# Nanobody mutations against a DUF4367 domain-containing protein

The target is a DUF4367 domain-containing protein from Bacillales.

Target sequence: MSDLNGNENDQLEIFFINKELPRNHYSILIQPIEYGLEFREEQIEQKNILEDGNESIYTTTVFLGFNLLVFEKDGWQYILSIDKRNSDIVTKEVLLQIANSIK

Starting nanobody, numbered sequentially rather than by an antibody scheme: QVQLQESGGGLVQAGGSLRLSCTTSGLTLRIQSVSWFRQAPGEEREFVGAILAGFSLTDYADSVKGRFTISRDNAKNTFYLQMNSLKTEDTAVYYCAAQIKEPGGSGEWEDYWGQGTQVTVSS

Backbone model:
Amino acid sequence: MSDLNGNENDQLEIFFINKELPRNHYSILIQPIEYGLEFREEQIEQKNILEDGNESIYTTTVFLGFNLLVFEKDGWQYILSIDKRNSDIVTKEVLLQIANSIK
Amino acid sequence: QVQLQESGGGLVQAGGSLRLSCTTSGLTLRIQSVSWFRQAPGEEREFVGAILAGFSLTDYADSVKGRFTISRDNAKNTFYLQMNSLKTEDTAVYYCAAQIKEPGGSGEWEDYWGQGTQVTVSS
């Protein structure tokens, strides 16, 4: 059982940096589902079914500056995040496309 | 029982820097997020920034972006707010808040708040 103080082996964080907008990025955060983030009902804006049948949750209210798409696959929670300043380019639909590309 | 405690507040000249600390009591806590808020006299409490615990993902209010940085010391169960290029309008009481789940509890995340620490920026 890991806790906040010593559990780096439970998490993976990958950043994708937009070269043309260097202050903007998206990231993929991955952790075991038993330690996954939980969201209150009012934070869940939309649920979508991914191509593999897994449910995704879209939220724009957990962080003020970021939109998140969250799903679970094979015992892991995936959190896709995008800076809201680029949300007209990296829309929910783009995040869903990214989620569907993760095998 | 969980308690949050801020420290590091004080008087600083405009353009200067100050680092606030937020320390949690208890060793086996599950912390989902830590946020910083501030409240100036006569104003509503406003969001300053937040960090998802366990990740480097941070979020900031536009008024402090580029000047303030939130970080964590994993060894000390402590979260920091580094404030640079301070302005007089940054004068406020600063609070940390955290979403915490106790390991032996019913599985409910609860919100905890610190007592606040005063930051005063003089011109």

None of these nanobodies has been made or assayed, so every structure and binding effect is a prediction.

## CDR1 and CDR3

Problem: The binder's Leu29, in CDR1, makes no lasting contact with the target. What does L29I do?

Solution: Predicted binding is essentially unchanged, so the starting design remains the parent. Ile29 also stays off the target, which probably explains the indifference, although binder Arg30 gains a hydrogen bond to the target's Glu34 backbone.

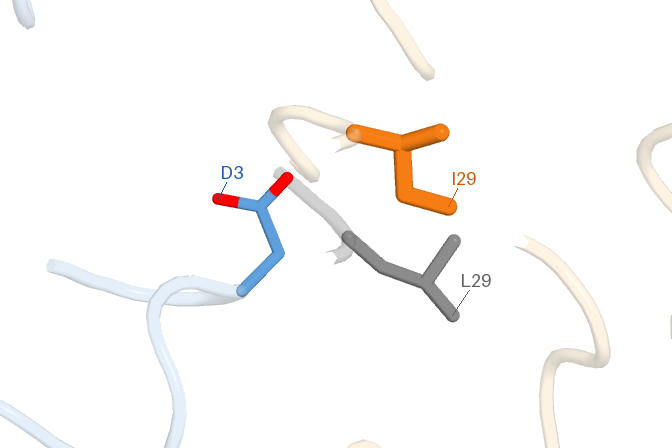
L29I is shown with target Asp3, with the old side chain gray, the new one orange and the target blue. These views use one predicted model apiece and draw its polar contacts as dashes; the text follows the consensus of the predictions, so the two can differ.

Problem: Binder Arg30 grazes target Tyr35 and Gly36, binder Ile31 has no steady partner, and binder Trp109 packs against and hydrogen-bonds to target Glu38. How does R30H/I31F/W109F fare?

Solution: The candidate is computed to be neutral and is not kept. His30 and Phe31 make no stable contact, while Phe109 lies against target Glu38, Phe39 and Arg40. Broader packing may offset the lost hydrogen bond.

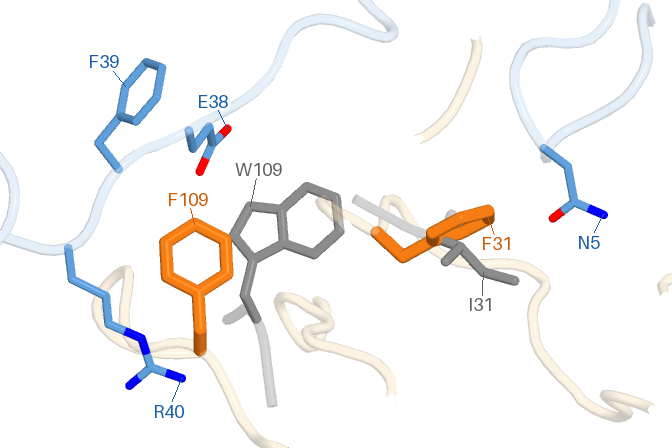
W109F and I31F appear with target Asn5, Glu38, Phe39 and Arg40, the old binder overlaid on the new pose.

## Around CDR2 and the target's hydrophobic patch

Problem: Binder Asp59 rests against target Phe63 and Phe66 and hydrogen-bonds to the backbone of Leu64 and Gly65. What follows from D59F?

Solution: It is predicted to impair binding and is discarded. No reliable pose emerges. A phenyl ring cannot make those hydrogen bonds and may be too large for the site.

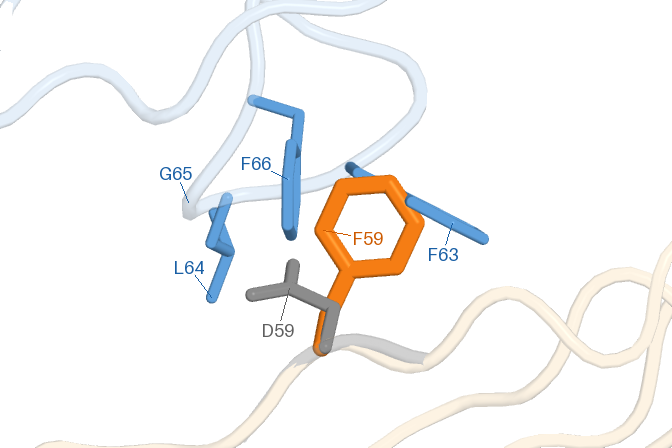
D59F is overlaid on the parent's pose beside target Phe63, Leu64, Gly65 and Phe66.

Problem: Binder Leu52 packs against target Leu37 and Phe63. What is the effect of L52G?

Solution: The candidate is predicted to bind more weakly, so the parent stays. Its placement is uncertain, but removing the side chain plausibly leaves a gap between hydrophobic surfaces.

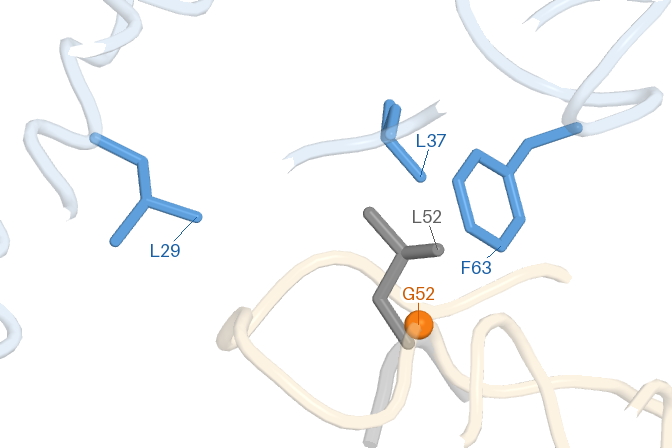
L52G is shown with target Leu29, Leu37 and Phe63.

Problem: Binder Arg30 brushes target Tyr35 and Gly36, binder Gly54 brushes target Gln11, and binder Phe55 lies on target Gln11, Leu29 and Gln31. What does R30I/G54N/F55V do?

Solution: The set is computed to be unfavorable and is dropped. There is no trustworthy pose to inspect. Losing the broad Phe55 ring is a possible cause, but the mutations are not tested separately.

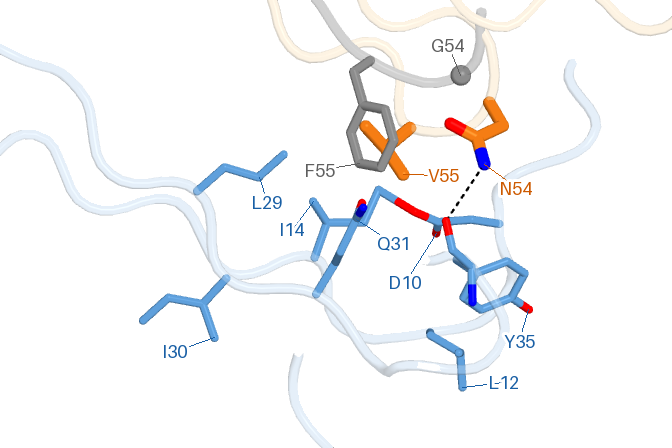
F55V and G54N appear with target residues including Leu12, Leu29, Ile30 and Gln31.

Problem: Binder Asp59 still touches target Phe63 and Phe66 and bonds to the backbone between them. What happens with D59G?

Solution: This candidate is predicted to bind more tightly and becomes the parent. Gly59 only skims target Phe66. Binder Gln32 gains packing against target Val62, binder Ser33 bonds to that residue's backbone, and binder Asp62 meets target Arg85. Binder Leu52 and Leu57 lose target Leu37 and Leu29, respectively. Taken with D59F, this suggests that a side chain here hinders the binder from settling against the target loop.

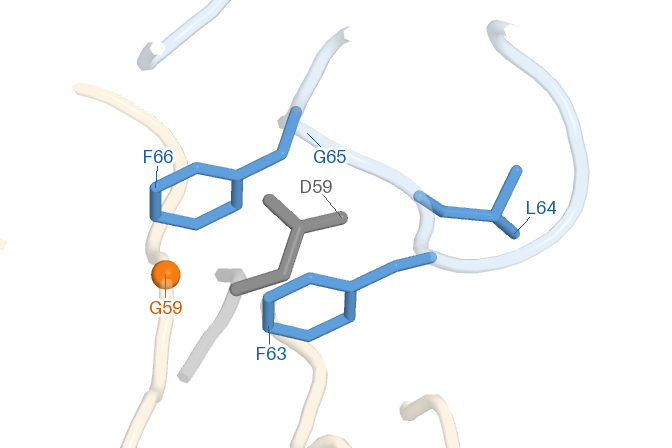
D59G is shown with target Phe63, Leu64, Gly65 and Phe66.

Problem: In the new parent, binder Leu52 contacts only target Phe63. How does L52Y fare?

Solution: It is predicted to impair binding severely and is rejected. The binder cannot be placed with confidence. Since glycine also does poorly, the site seems to suit a medium hydrophobic group, with tyrosine too bulky or too polar.

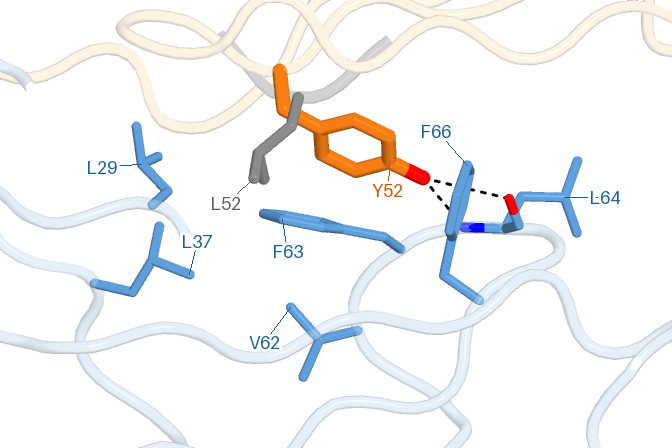
L52Y appears among target Leu29, Leu37, Val62, Phe63, Leu64 and Phe66.

## Across the three CDRs

Problem: Binder Gln32 touches target Leu37 and Val62 and bonds to the Glu38 backbone. Binder Leu57 sits on target Phe63 and Phe66, and binder Glu110 grazes target Arg40. What does Q32W/L57S/E110Y do?

Solution: The candidate is predicted to bind much more weakly and is set aside. Its pose is unresolved. Serine may leave the two target rings poorly covered, or tryptophan may crowd its site, but no single mutation can be blamed.

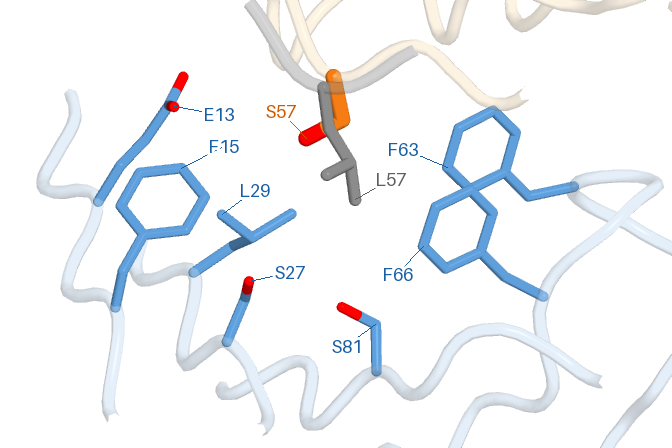
L57S is overlaid on the parent's pose near target residues including Phe15, Leu29, Phe63 and Phe66.

Problem: Binder Gly107, in CDR3, has no persistent target contact. What comes of G107K?

Solution: Computed binding stays about level, and the parent is retained. Lys107 finds no partner either, so its charge probably faces solvent. A few contacts shift elsewhere to no net effect.

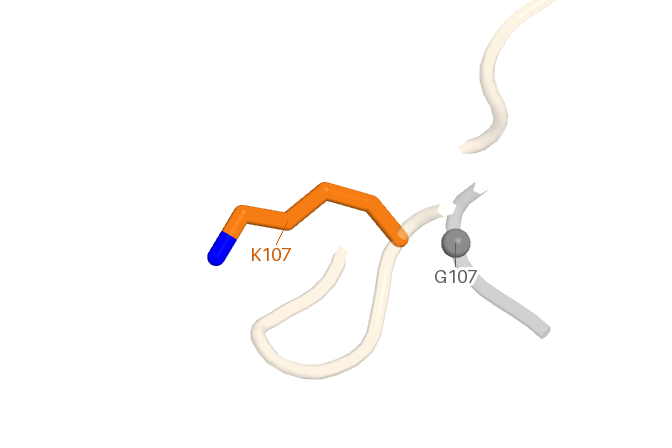
G107K is shown with no target residue near enough to draw.

Problem: Binder Thr58, in CDR2, lightly touches target Phe63 and Phe66. What does T58I change?

Solution: The mutation is predicted to be neutral and is not carried forward. Ile58 touches the same rings just as lightly, while binder Leu52 regains target Leu37. Position 58 seems too peripheral for added hydrophobicity to matter.

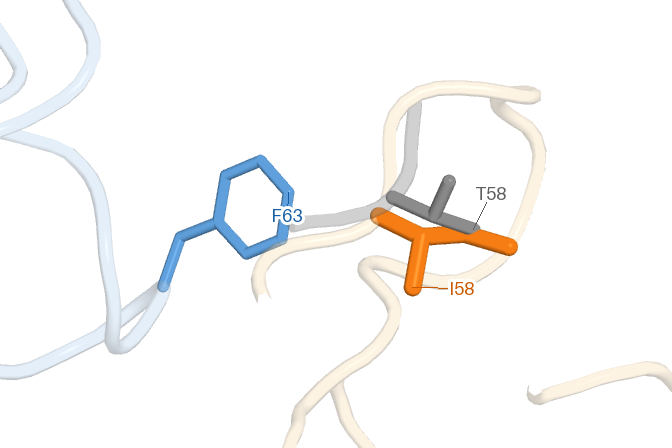
T58I is shown beside target Phe63.

Problem: Binder Phe55 now covers target Gln11, Glu13, Leu29, Gln31 and Ile79. Binder Gly59 skims target Phe66, and binder Asp111 forms a salt bridge with target Arg40. How does F55Y/G59V/D111E fare?

Solution: It is computed to be strongly unfavorable, and the parent stands. No dependable pose is found. Crowding by valine would fit the other results at position 59, though the added hydroxyl at 55 or the longer acid at 111 could contribute.

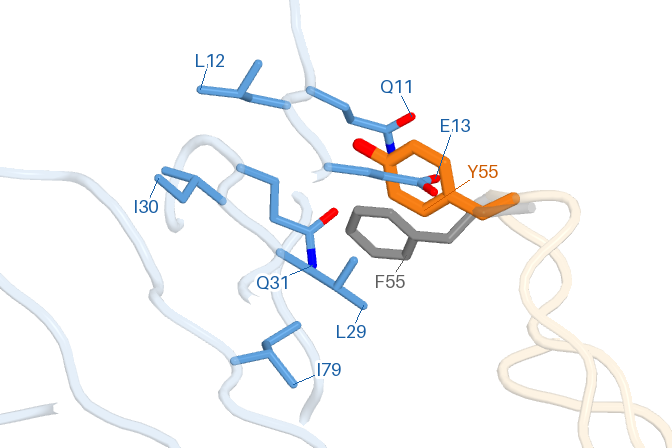
F55Y is overlaid on the parent's pose with target residues including Gln11, Glu13, Leu29, Gln31 and Ile79.

Problem: Binder Phe55 covers that same surface, and binder Ser56 hydrogen-bonds to target Glu13. Binder Gln99 bonds to target Gln43 and the backbone of Thr61 and Val62, and also packs against Val62. What does F55V/S56G/Q99R do?

Solution: Far weaker binding is predicted, so the set is dropped. The model gives no credible placement. The mutations remove a ring and a hydroxyl and replace a well-connected amide, and any of these could matter.

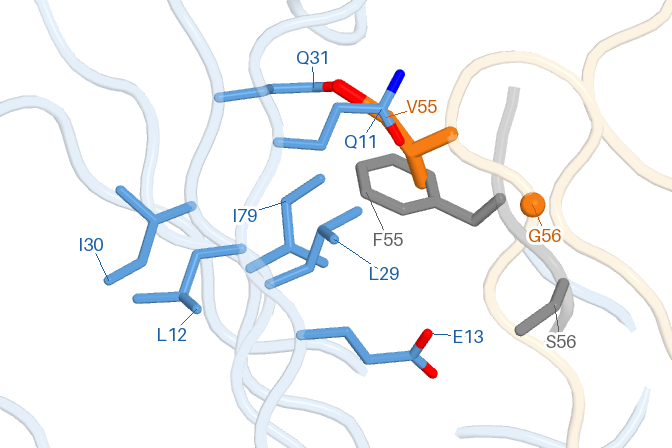
F55V and S56G appear with target residues including Gln11, Glu13, Leu29, Gln31 and Ile79.

## The target loops around Glu38 and Phe63

Problem: In this parent, binder Arg30 forms a salt bridge with target Glu38, and binder Ser33 bonds to the target's Val62 backbone. Binder Trp109 packs against and bonds to target Glu38, while its backbone bonds to target Arg40. What follows from R30I/S33I/W109F?

Solution: The combination is predicted to improve binding and joins D59G in the parent. The pose shifts. Ile30 meets target Tyr35, Ile33 meets target Val62 and Phe63, and Phe109 spans target Glu38, Phe39 and Arg40 while keeping its backbone bond. Binder Gln32 moves its hydrogen bond from the target's Glu38 backbone to that of Gly36. Nonpolar packing apparently outweighs the lost polar contacts. Only S33I has not appeared before, but the earlier candidates differ too much to isolate its effect.

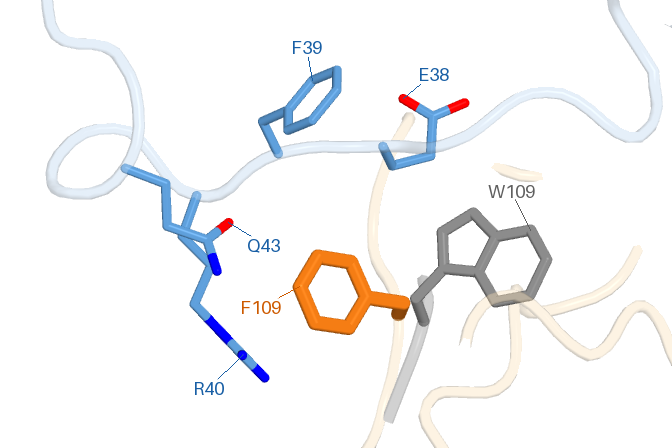
W109F appears with target Glu38, Phe39, Arg40 and Gln43, the old binder overlaid on the new pose.

Problem: Binder Ile33 lies against target Val62 and Phe63. What is the effect of I33Y?

Solution: The candidate is predicted to bind more weakly and is not kept. Tyr33 retains target Phe63 but loses Val62, suggesting that a compact, branched side chain fits better than a long ring.

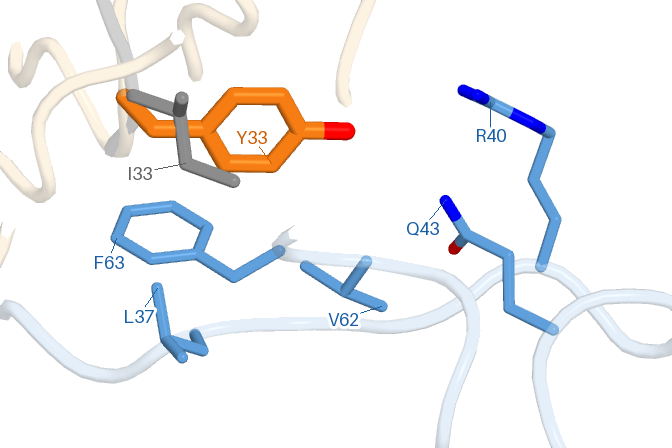
I33Y is shown with target Leu37, Arg40, Gln43, Val62 and Phe63.

Problem: Binder Asp111 pairs with target Arg40 in a salt bridge. What does D111Y do?

Solution: Little change in binding is computed, and the parent stays. Tyr111 has no steady target contact. The bridge apparently adds little, as is common for charge pairs exposed to water.

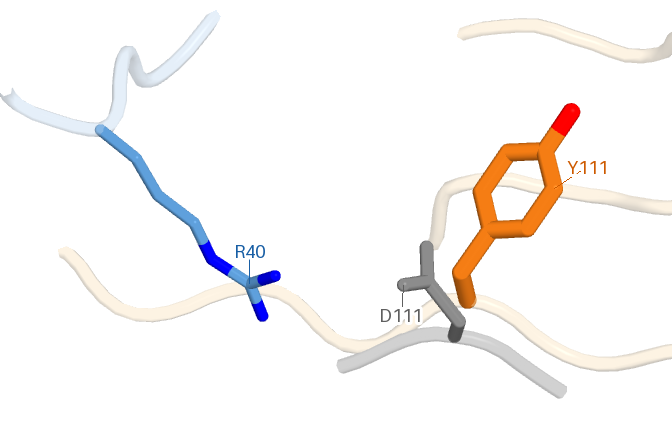
D111Y is shown beside target Arg40.

Problem: Binder Ala50, in CDR2, touches target Phe63. How does A50M fare?

Solution: The mutation is computed to be favorable and is kept. Met50 reaches both Phe63 and Leu64 of the target, probably filling spare room with its flexible nonpolar chain. Binder Lys65 no longer sits near the like-charged target Arg85, which may also help. Binder Ile33 loses target Phe63, and binder Asp111 loses its salt bridge.

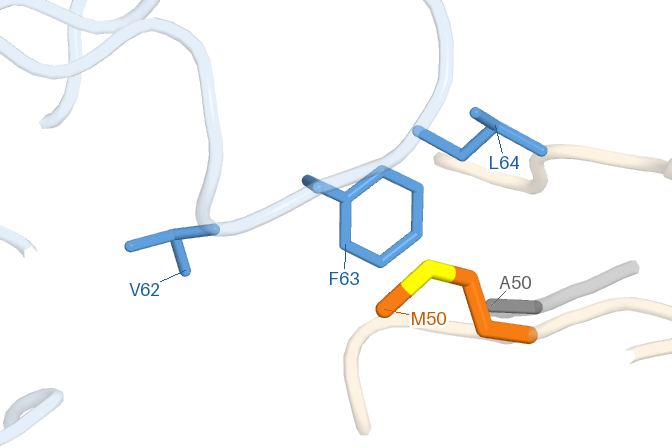
A50M appears with target Val62, Phe63 and Leu64.

## The whole interface

The best design carries R30I/S33I/A50M/D59G/W109F. It is predicted to bind far more tightly than the starting nanobody, and its interface is modelled with confidence.

Final sequence: QVQLQESGGGLVQAGGSLRLSCTTSGLTLIIQIVSWFRQAPGEEREFVGMILAGFSLTGYADSVKGRFTISRDNAKNTFYLQMNSLKTEDTAVYYCAAQIKEPGGSGEFEDYWGQGTQVTVSS

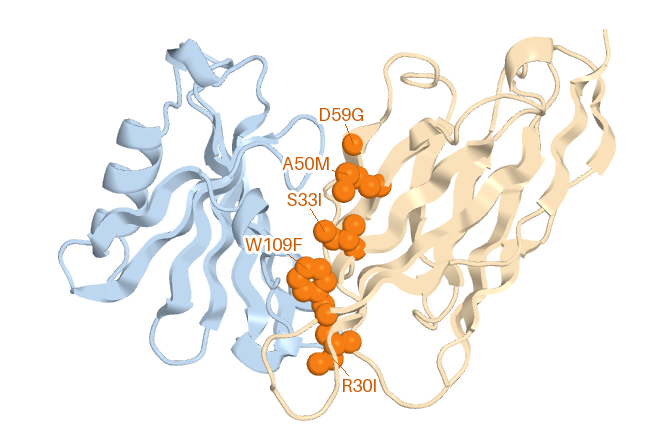
The final complex shows the target in pale blue and the binder in pale orange, with side chains that differ from the start as orange spheres.

The predictions favor medium-sized hydrophobic side chains over the target's Leu37, Phe63, Leu64 and Phe66. Binder Ile33, Met50, Leu52 and Leu57 supply them, helped by framework Phe47, with glycine the preferred residue at 59. Nearby, binder Phe55 lays a ring across the target strands around Gln11 and Leu29, and binder Ser56 hydrogen-bonds to target Glu13. Every candidate replacing either is predicted to bind more weakly, though always alongside other mutations.

Along the target's stretch from Tyr35 to Arg40, the favored design uses binder Ile30 and Phe109 for packing, binder Gln32 for a hydrogen bond to the backbone, and binder Lys101 for a salt bridge with target Glu38.

The predictions argue against tyrosine at binder positions 33 and 52, glycine at 52, and bulk at 59. The mutations tried at binder positions 29, 58, 107 and 111 make little computed difference.